# Antibody swaps against a cupin domain-containing protein

Target, a bacterial cupin domain-containing protein: MGVAHAVAGKAVKLLLSESELGQAKTTALVKTSNFETMRLCVHEGQEIPAHKTKGPITVQCLQGKVVFTVGEVNNEMTPGDWLYLEGDQLHSLKGVEDSALLLTIVFTQTTVD

Starting Fv, with heavy (HC) and light (LC) chains each numbered sequentially: VH: EVQLVESGGGLVQPGGSLRLSCAASGLTLSDSEMRWVRQAPGKGLEWVSLIYGKDRTDYADSVKGRFIISRHNSKNILYLQMNSLRAEDTAVYFCARYVEETAGFVWGQGTAVTVSA VL: DIQLTQSPSFLSASVGDRVTITCRASQGISLFLAWYQQKPGRAPKLLIYAADTLQSGVPSRFSGSGSGTVFTLTISSLQPEDFATYYCQQHFNVPYTFGQGTKLEIK

A model of the two together, with the target as the first chain:
Amino acid sequence: MGVAHAVAGKAVKLLLSESELGQAKTTALVKTSNFETMRLCVHEGQEIPAHKTKGPITVQCLQGKVVFTVGEVNNEMTPGDWLYLEGDQLHSLKGVEDSALLLTIVFTQTTVD
Amino acid sequence: EVQLVESGGGLVQPGGSLRLSCAASGLTLSDSEMRWVRQAPGKGLEWVSLIYGKDRTDYADSVKGRFIISRHNSKNILYLQMNSLRAEDTAVYFCARYVEETAGFVWGQGTAVTVSA
Amino acid sequence: DIQLTQSPSFLSASVGDRVTITCRASQGISLFLAWYQQKPGRAPKLLIYAADTLQSGVPSRFSGSGSGTVFTLTISSLQPEDFATYYCQQHFNVPYTFGQGTKLEIK
């Protein structure tokens, strides 16, 4: 079975079996005006080139192992590890194993009061 | 400086086979993602295939079962074995590789394949 | 497969104009959308990765925006060297499909 789309107030199972993980595709879970969340699947040896977002992000490793790089700092992430970045920070990642991560992108508005 | 050079293109009859090569120089990252992209005369770009990690591959539906992407680890060469060629496979074929040091993709110049009777 | 549709397919504009090209995805792809420039007889050149990350060496008159299903490439002040065909490509999931292209001609 594929990943169920998120419905407000309903739980979604994010973890995959080992056989499913090796074949999984990245799946958007929800996008609102305030944030977007996805289960990001990064397979062994797969790279996501350096990029940035305007708003901050949070990243939680659900399964597997990745290297998450910010500037020259390499962060090895295993299940349960979590990090966040402020907006406009270049980052990249590479799968060390077949991996699933929970990624949330926050859409921010700059307000001067 | 990283450079990619494609070779092996040419004229071939329908049903024939051809093997394209993409030689990389200036960097030896054997597990980096490498891609083939093609462009038919006067048409847009079409992603063909990729290889990454140890031996993970994916193909466009239009070539699945006929084309085989592979690489030679010690020679730093990417291959595309094209079998059962059809007229619609006529295109310039480009290879591309992600280069972590520059955080970008490097493309070769392309090699032309013409499939006609 | 994720289909990308660009609009317009053909665009004629003058030097100095602001130009906008739109790419629409058949499903949500978050921000995993790249823009390429290609001049005749040459390999594509990556301009923007991940919707709005400008690549090194690309003039600042190029910018990208969007997320989800709708993305734009903007050239704020068109220059003679910007005459080219522009492609979007999604990096969300394989196959990494391209849009059909937008040919930009300068009047």

All structures and binding outcomes here are computed, not measured.

## Light-chain loops and their heavy-chain partners

Round 1. Would one expect HC Y98R + LC S30T + LC F32L + LC Y49W to bind less well than the starting design?

Prediction: Yes, weaker binding is expected. HC R98 adds a salt bridge to target E47, and LC W49 a hydrogen bond to the target P49 backbone. However, LC T30 loses serine's hydrogen bond to target E36, and LC L32 loses phenylalanine's contact with target M38. These losses may outweigh the gains.

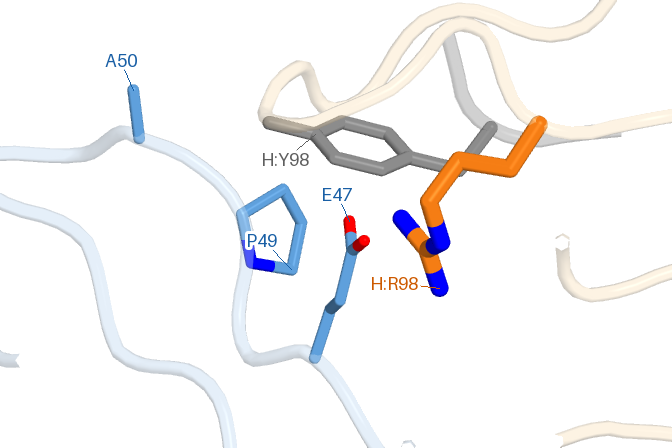
HC Y98R beside target E47, P49 and A50, with the old side chain gray, the new one orange and target residues blue. The close-ups each come from a single predicted structure, whose polar contacts are dashed; the text follows the consensus of the predictions, so the two can differ.

Round 2. Is binding preserved with LC D52E?

Prediction: Preserved and improved, making this the current lead. In CDR-L2, aspartate only grazes target K54, whereas glutamate rests against it, probably thanks to its extra reach. HC R56 also gains a hydrogen bond to target H43.

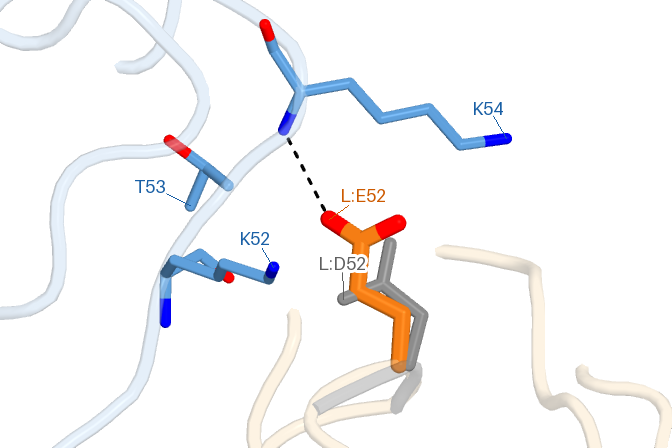
LC D52E beside target K52, T53 and K54.

Round 3. Up, down or flat: binding after LC S30K?

Prediction: Sharply down. This CDR-L1 serine hydrogen-bonds to target E36 and lies against M38. With lysine, the antibody cannot be placed reliably. A long side chain may not fit here, despite the opposite charge nearby.

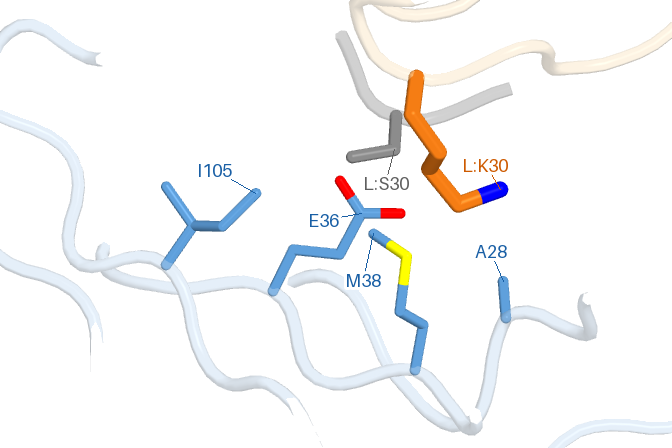
LC S30K beside target E36 and M38.

Round 4. Does HC S32K + HC G53R + LC L31S + LC N93D improve binding, or is it a liability?

Prediction: A serious liability. In the current lead, both HC positions scarcely reach the target, while LC L31 contacts target I105 and LC N93 hydrogen-bonds to the target T26 backbone. Disturbing these contacts may matter, but no dependable structure emerges to show it.

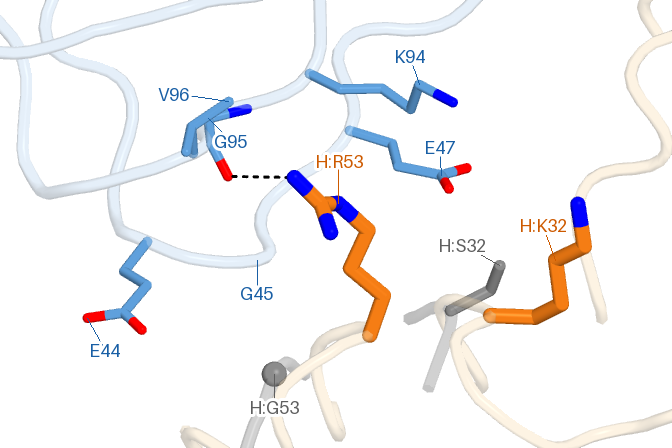
HC G53R + HC S32K near target E44, G45, E47 and K94.

Round 5. Is HC R56N + LC L31S + LC F32W + LC N93T a tighter or looser binder than the current lead?

Prediction: Much looser, with no trustworthy binding geometry. HC R56 in CDR-H2 forms a salt bridge with target D98 and hydrogen bonds with G22 and H43. Short, neutral asparagine is unlikely to replace that network, though the LC swaps also alter residues touching target I105, M38 and T26.

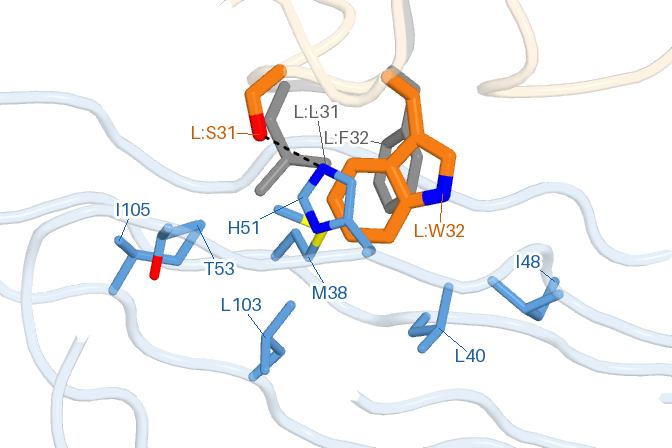
LC F32W + LC L31S near target M38, L40 and I105.

Round 6. Where does LC Y49R + LC F92E + LC N93Y land relative to the current lead?

Prediction: Far below it, and its placement is uncertain. Charges replace two aromatic contacts, framework LC Y49 against target P49 and H51, and CDR-L3's LC F92 against target T26. These spots may prefer uncharged packing, although replacing LC N93 could also hurt.

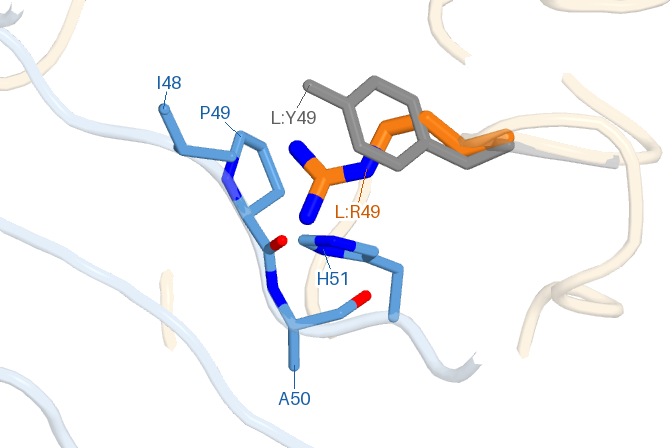
LC Y49R, laid onto the earlier design's pose, near target P49 and H51.

Round 7. Would one expect HC S32P + LC G28Q + LC S30G + LC L31I to bind less well than the current lead?

Prediction: No, binding is comparable, and the lead stands. HC P32 makes no lasting contact, and LC G30 gives up the hydrogen bond to target E36. LC I31 still touches target I105, while LC Q28 reaches target A28 and LC F32 gains target L40. The added packing may offset the lost bond.

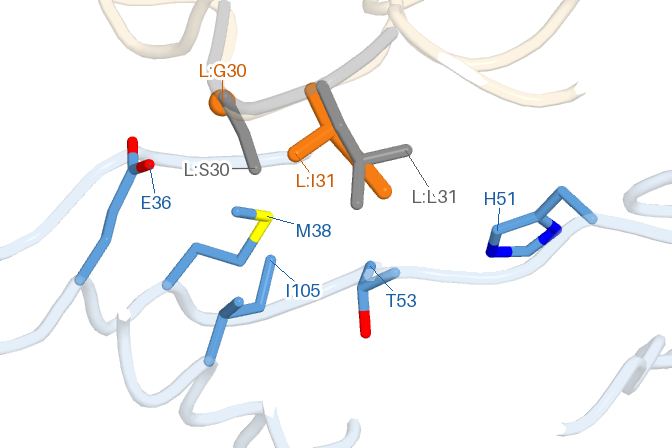
LC L31I + LC S30G near target E36, M38 and I105.

## Along target residues 43 to 54

Round 8. Is binding preserved with HC S32K + LC E52D + LC T53N?

Prediction: Preserved and improved, so all three swaps enter the current lead. In CDR-H1, HC K32 turns a glancing contact with target E47 into a salt bridge, though it approaches positively charged target K94. LC E52D undoes round 2, loosening the contact with target K54. LC N53 keeps threonine's contacts with target H51 and the K52 backbone. The salt bridge is a plausible contributor, but it is not tested alone.

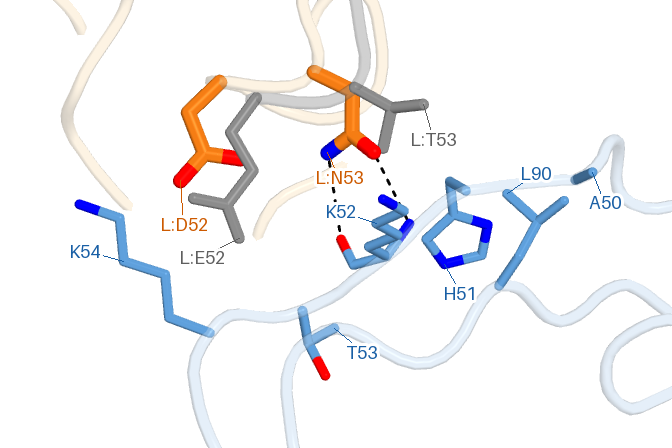
LC T53N + LC E52D near target H51, K52 and K54.

Round 9. Up, down or flat: binding after HC R56K + HC G104L + LC N53T + LC Y96W?

Prediction: Far down, without a reliable complex. HC K56 keeps the charge but lacks arginine's branched head, which may be needed to engage target G22, H43 and D98 together. Extra bulk at HC 104 and LC 96, where target contact was slight or absent, is another possible cause.

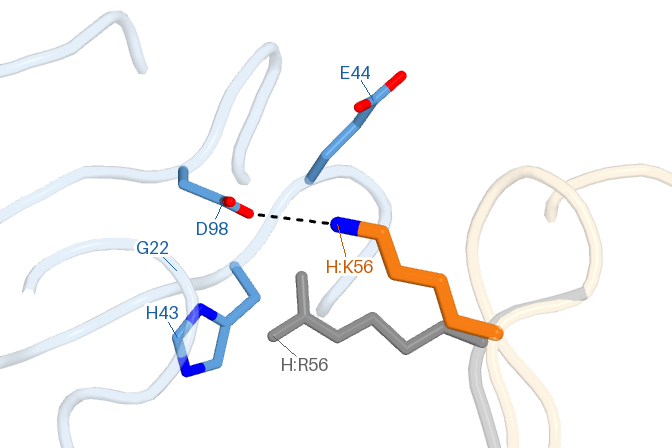
HC R56K near target G22, H43 and D98.

Round 10. Does HC Y52D + LC F32E + LC Y49L + LC N93D improve binding, or is it a liability?

Prediction: A major liability, with no convincing docked structure. Three rings disappear: HC Y52 from target G45 and Q46, LC F32 from target M38, and LC Y49 from target P49. Lost packing and added negative charge could both contribute.

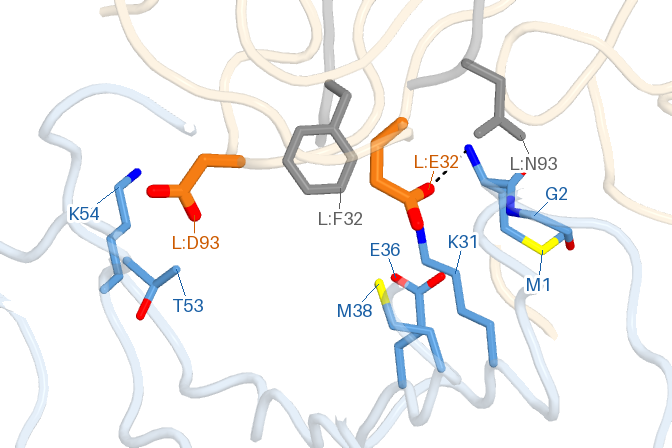
LC F32E + LC N93D with target K31, E36 and M38.

Round 11. Is HC K32P + HC A103L + LC N53T a tighter or looser binder than the current lead?

Prediction: Much looser. HC L103 gains contact with target A50, and LC T53 keeps asparagine's contacts. But HC P32 loses the salt bridge to target E47, and neighboring HC D31 loses its bridge to target K94. Those losses may explain the drop, although the same proline is tolerated in round 7's combination.

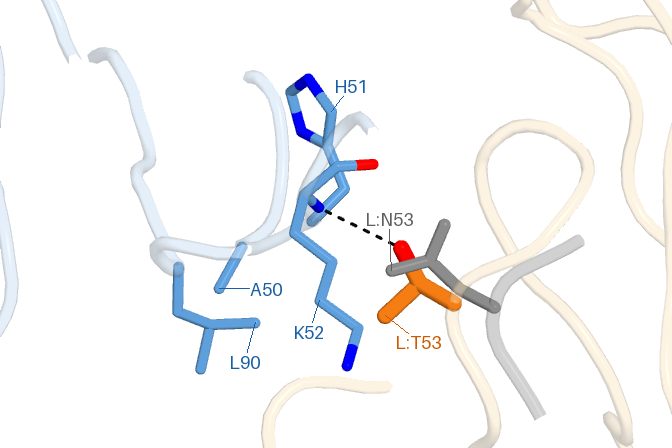
LC N53T near target H51 and K52.

## CDR-H3 and the neighboring light-chain surface

Round 12. Where does HC E100N land relative to the current lead?

Prediction: On par, so the swap is not kept. It removes a negative charge near target E47, but the asparagine finds no steady partner. HC E101 gains contact with target A50 and L90 while LC Y49 leaves target P49, perhaps an even trade.

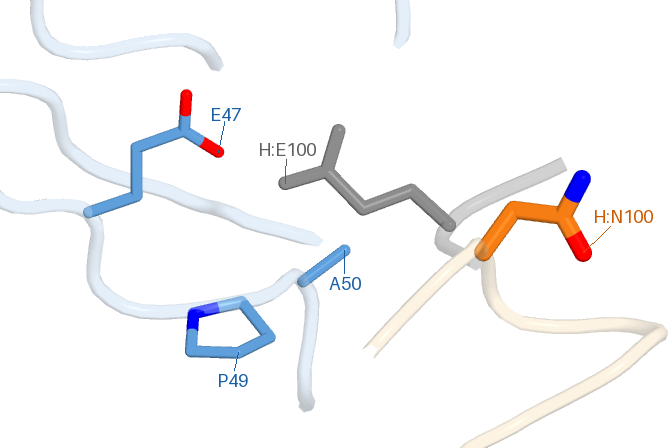
HC E100N near target E47, P49 and A50.

Round 13. Would one expect HC Y98R + LC Y49K + LC F92Y + LC N93G to bind less well than the current lead?

Prediction: Yes, binding is weaker. HC R98 still touches target P49, and LC Y92 adds a hydrogen bond to the target A28 backbone. However, LC K49 loses target P49, LC G93 loses target K25 and T26, and the salt bridges from HC D31 and HC K32 vanish. Together, these losses probably dominate.

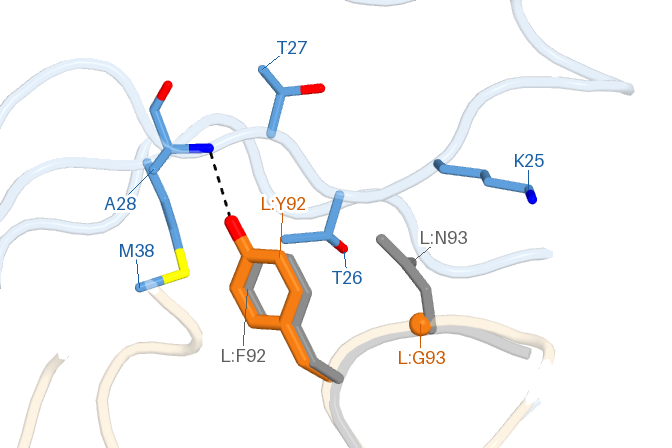
LC F92Y + LC N93G near target K25, T26 and A28.

Round 14. Is binding preserved with HC Y98L + LC F32Q + LC Y49F?

Prediction: No, it is greatly reduced. HC L98 stays against target P49, LC F49 shifts to target H51, and polar LC Q32 lets go of target M38. As in round 1, this suggests that phenylalanine suits the methionine's nonpolar side chain, though neither round isolates it.

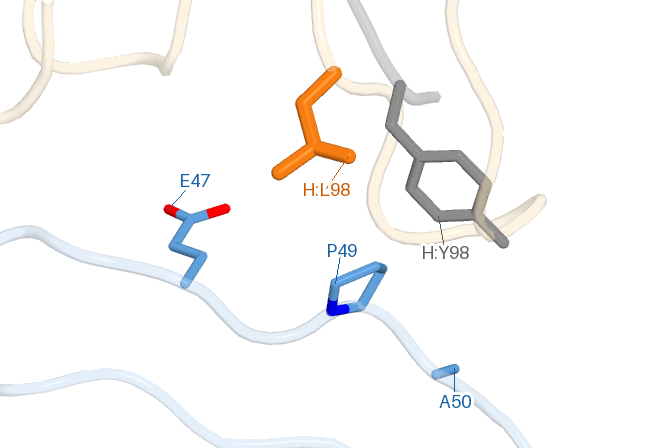
HC Y98L near target E47, P49 and A50.

Round 15. Up, down or flat: binding after LC S30R + LC Y49W + LC F92T + LC N93E?

Prediction: Steeply down, and the complex is poorly defined. As in round 3, a long positive side chain replaces the serine beside target E36 and may crowd that spot. The other swaps could also disrupt contacts with target P49 and K25 through T27.

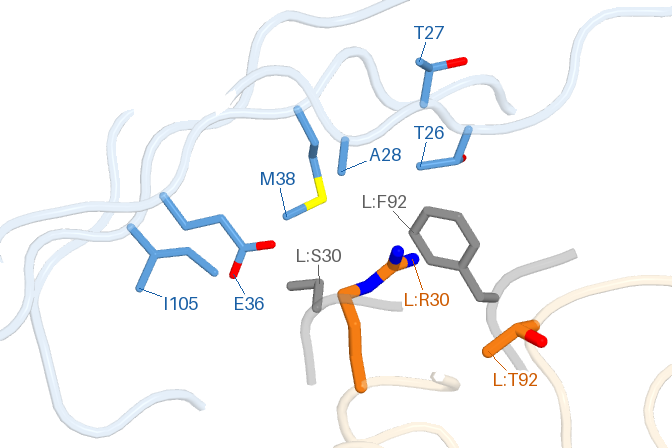
LC S30R + LC F92T near target T26, E36 and M38.

Round 16. Does HC E100N + HC G104E + LC Y49M + LC H91F improve binding, or is it a liability?

Prediction: It improves binding and becomes the current lead. HC N100 replaces the charge near target E47, hydrogen-bonds to the backbone of target I48 and A50, and nestles against P49, A50 and S92. LC M49 keeps contact with target P49 and LC F91 gains it, while HC E104 has no steady target partner. HC K32 loses its salt bridge, but HC D31 and HC E33 gain hydrogen bonds to target K94 and E47, respectively. Since HC E100N alone is neutral, the accompanying swaps seem necessary, perhaps to position the loop.

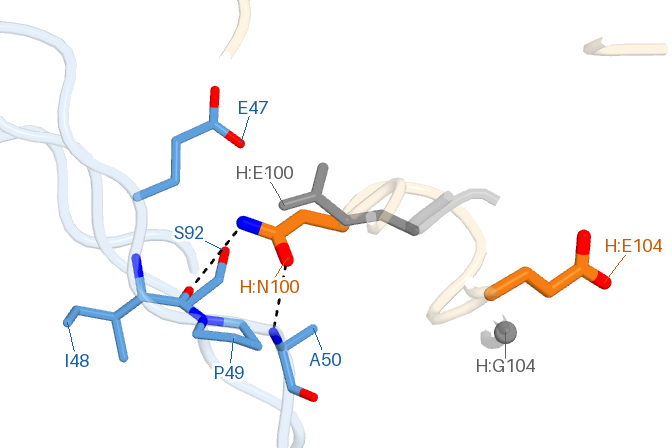
HC E100N + HC G104E near target I48, P49, A50 and S92.

## The whole interface

The round 16 design is the best overall, predicted to bind far better than the start. It carries HC S32K + HC E100N + HC G104E + LC Y49M + LC T53N + LC H91F.

Final sequence: VH: EVQLVESGGGLVQPGGSLRLSCAASGLTLSDKEMRWVRQAPGKGLEWVSLIYGKDRTDYADSVKGRFIISRHNSKNILYLQMNSLRAEDTAVYFCARYVNETAEFVWGQGTAVTVSA VL: DIQLTQSPSFLSASVGDRVTITCRASQGISLFLAWYQQKPGRAPKLLIMAADNLQSGVPSRFSGSGSGTVFTLTISSLQPEDFATYYCQQFFNVPYTFGQGTKLEIK

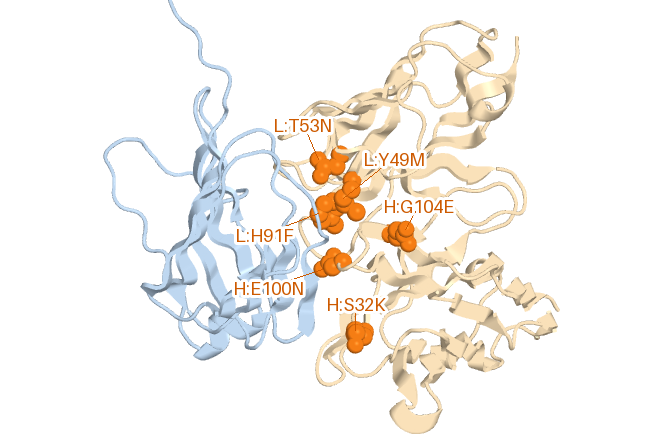
The final complex, with the target pale blue, the binder pale orange and side chains that differ from the start as orange spheres.

The predictions favor surrounding target P49 with aromatic or nonpolar side chains (HC Y98, LC M49, LC F91), while a neutral amide at HC 100 bonds to the adjacent backbone. They also favor complementary charges: HC D31 with target K94, HC R56 with target D98, HC R97 with target E47, and an acid at LC 52 near target K54.

Elsewhere, the favored designs keep a small residue at LC 30, a branched nonpolar one at LC 31, rings at HC 52, LC 32 and LC 92, and asparagine at LC 93 for the target T26 backbone.

The clearest thing to avoid is a long, positive side chain at LC 30. Replacing HC R56, LC F32 or LC N93, or putting charges in place of contacting rings, also accompanies weaker predicted binding, though only combined swaps support that advice.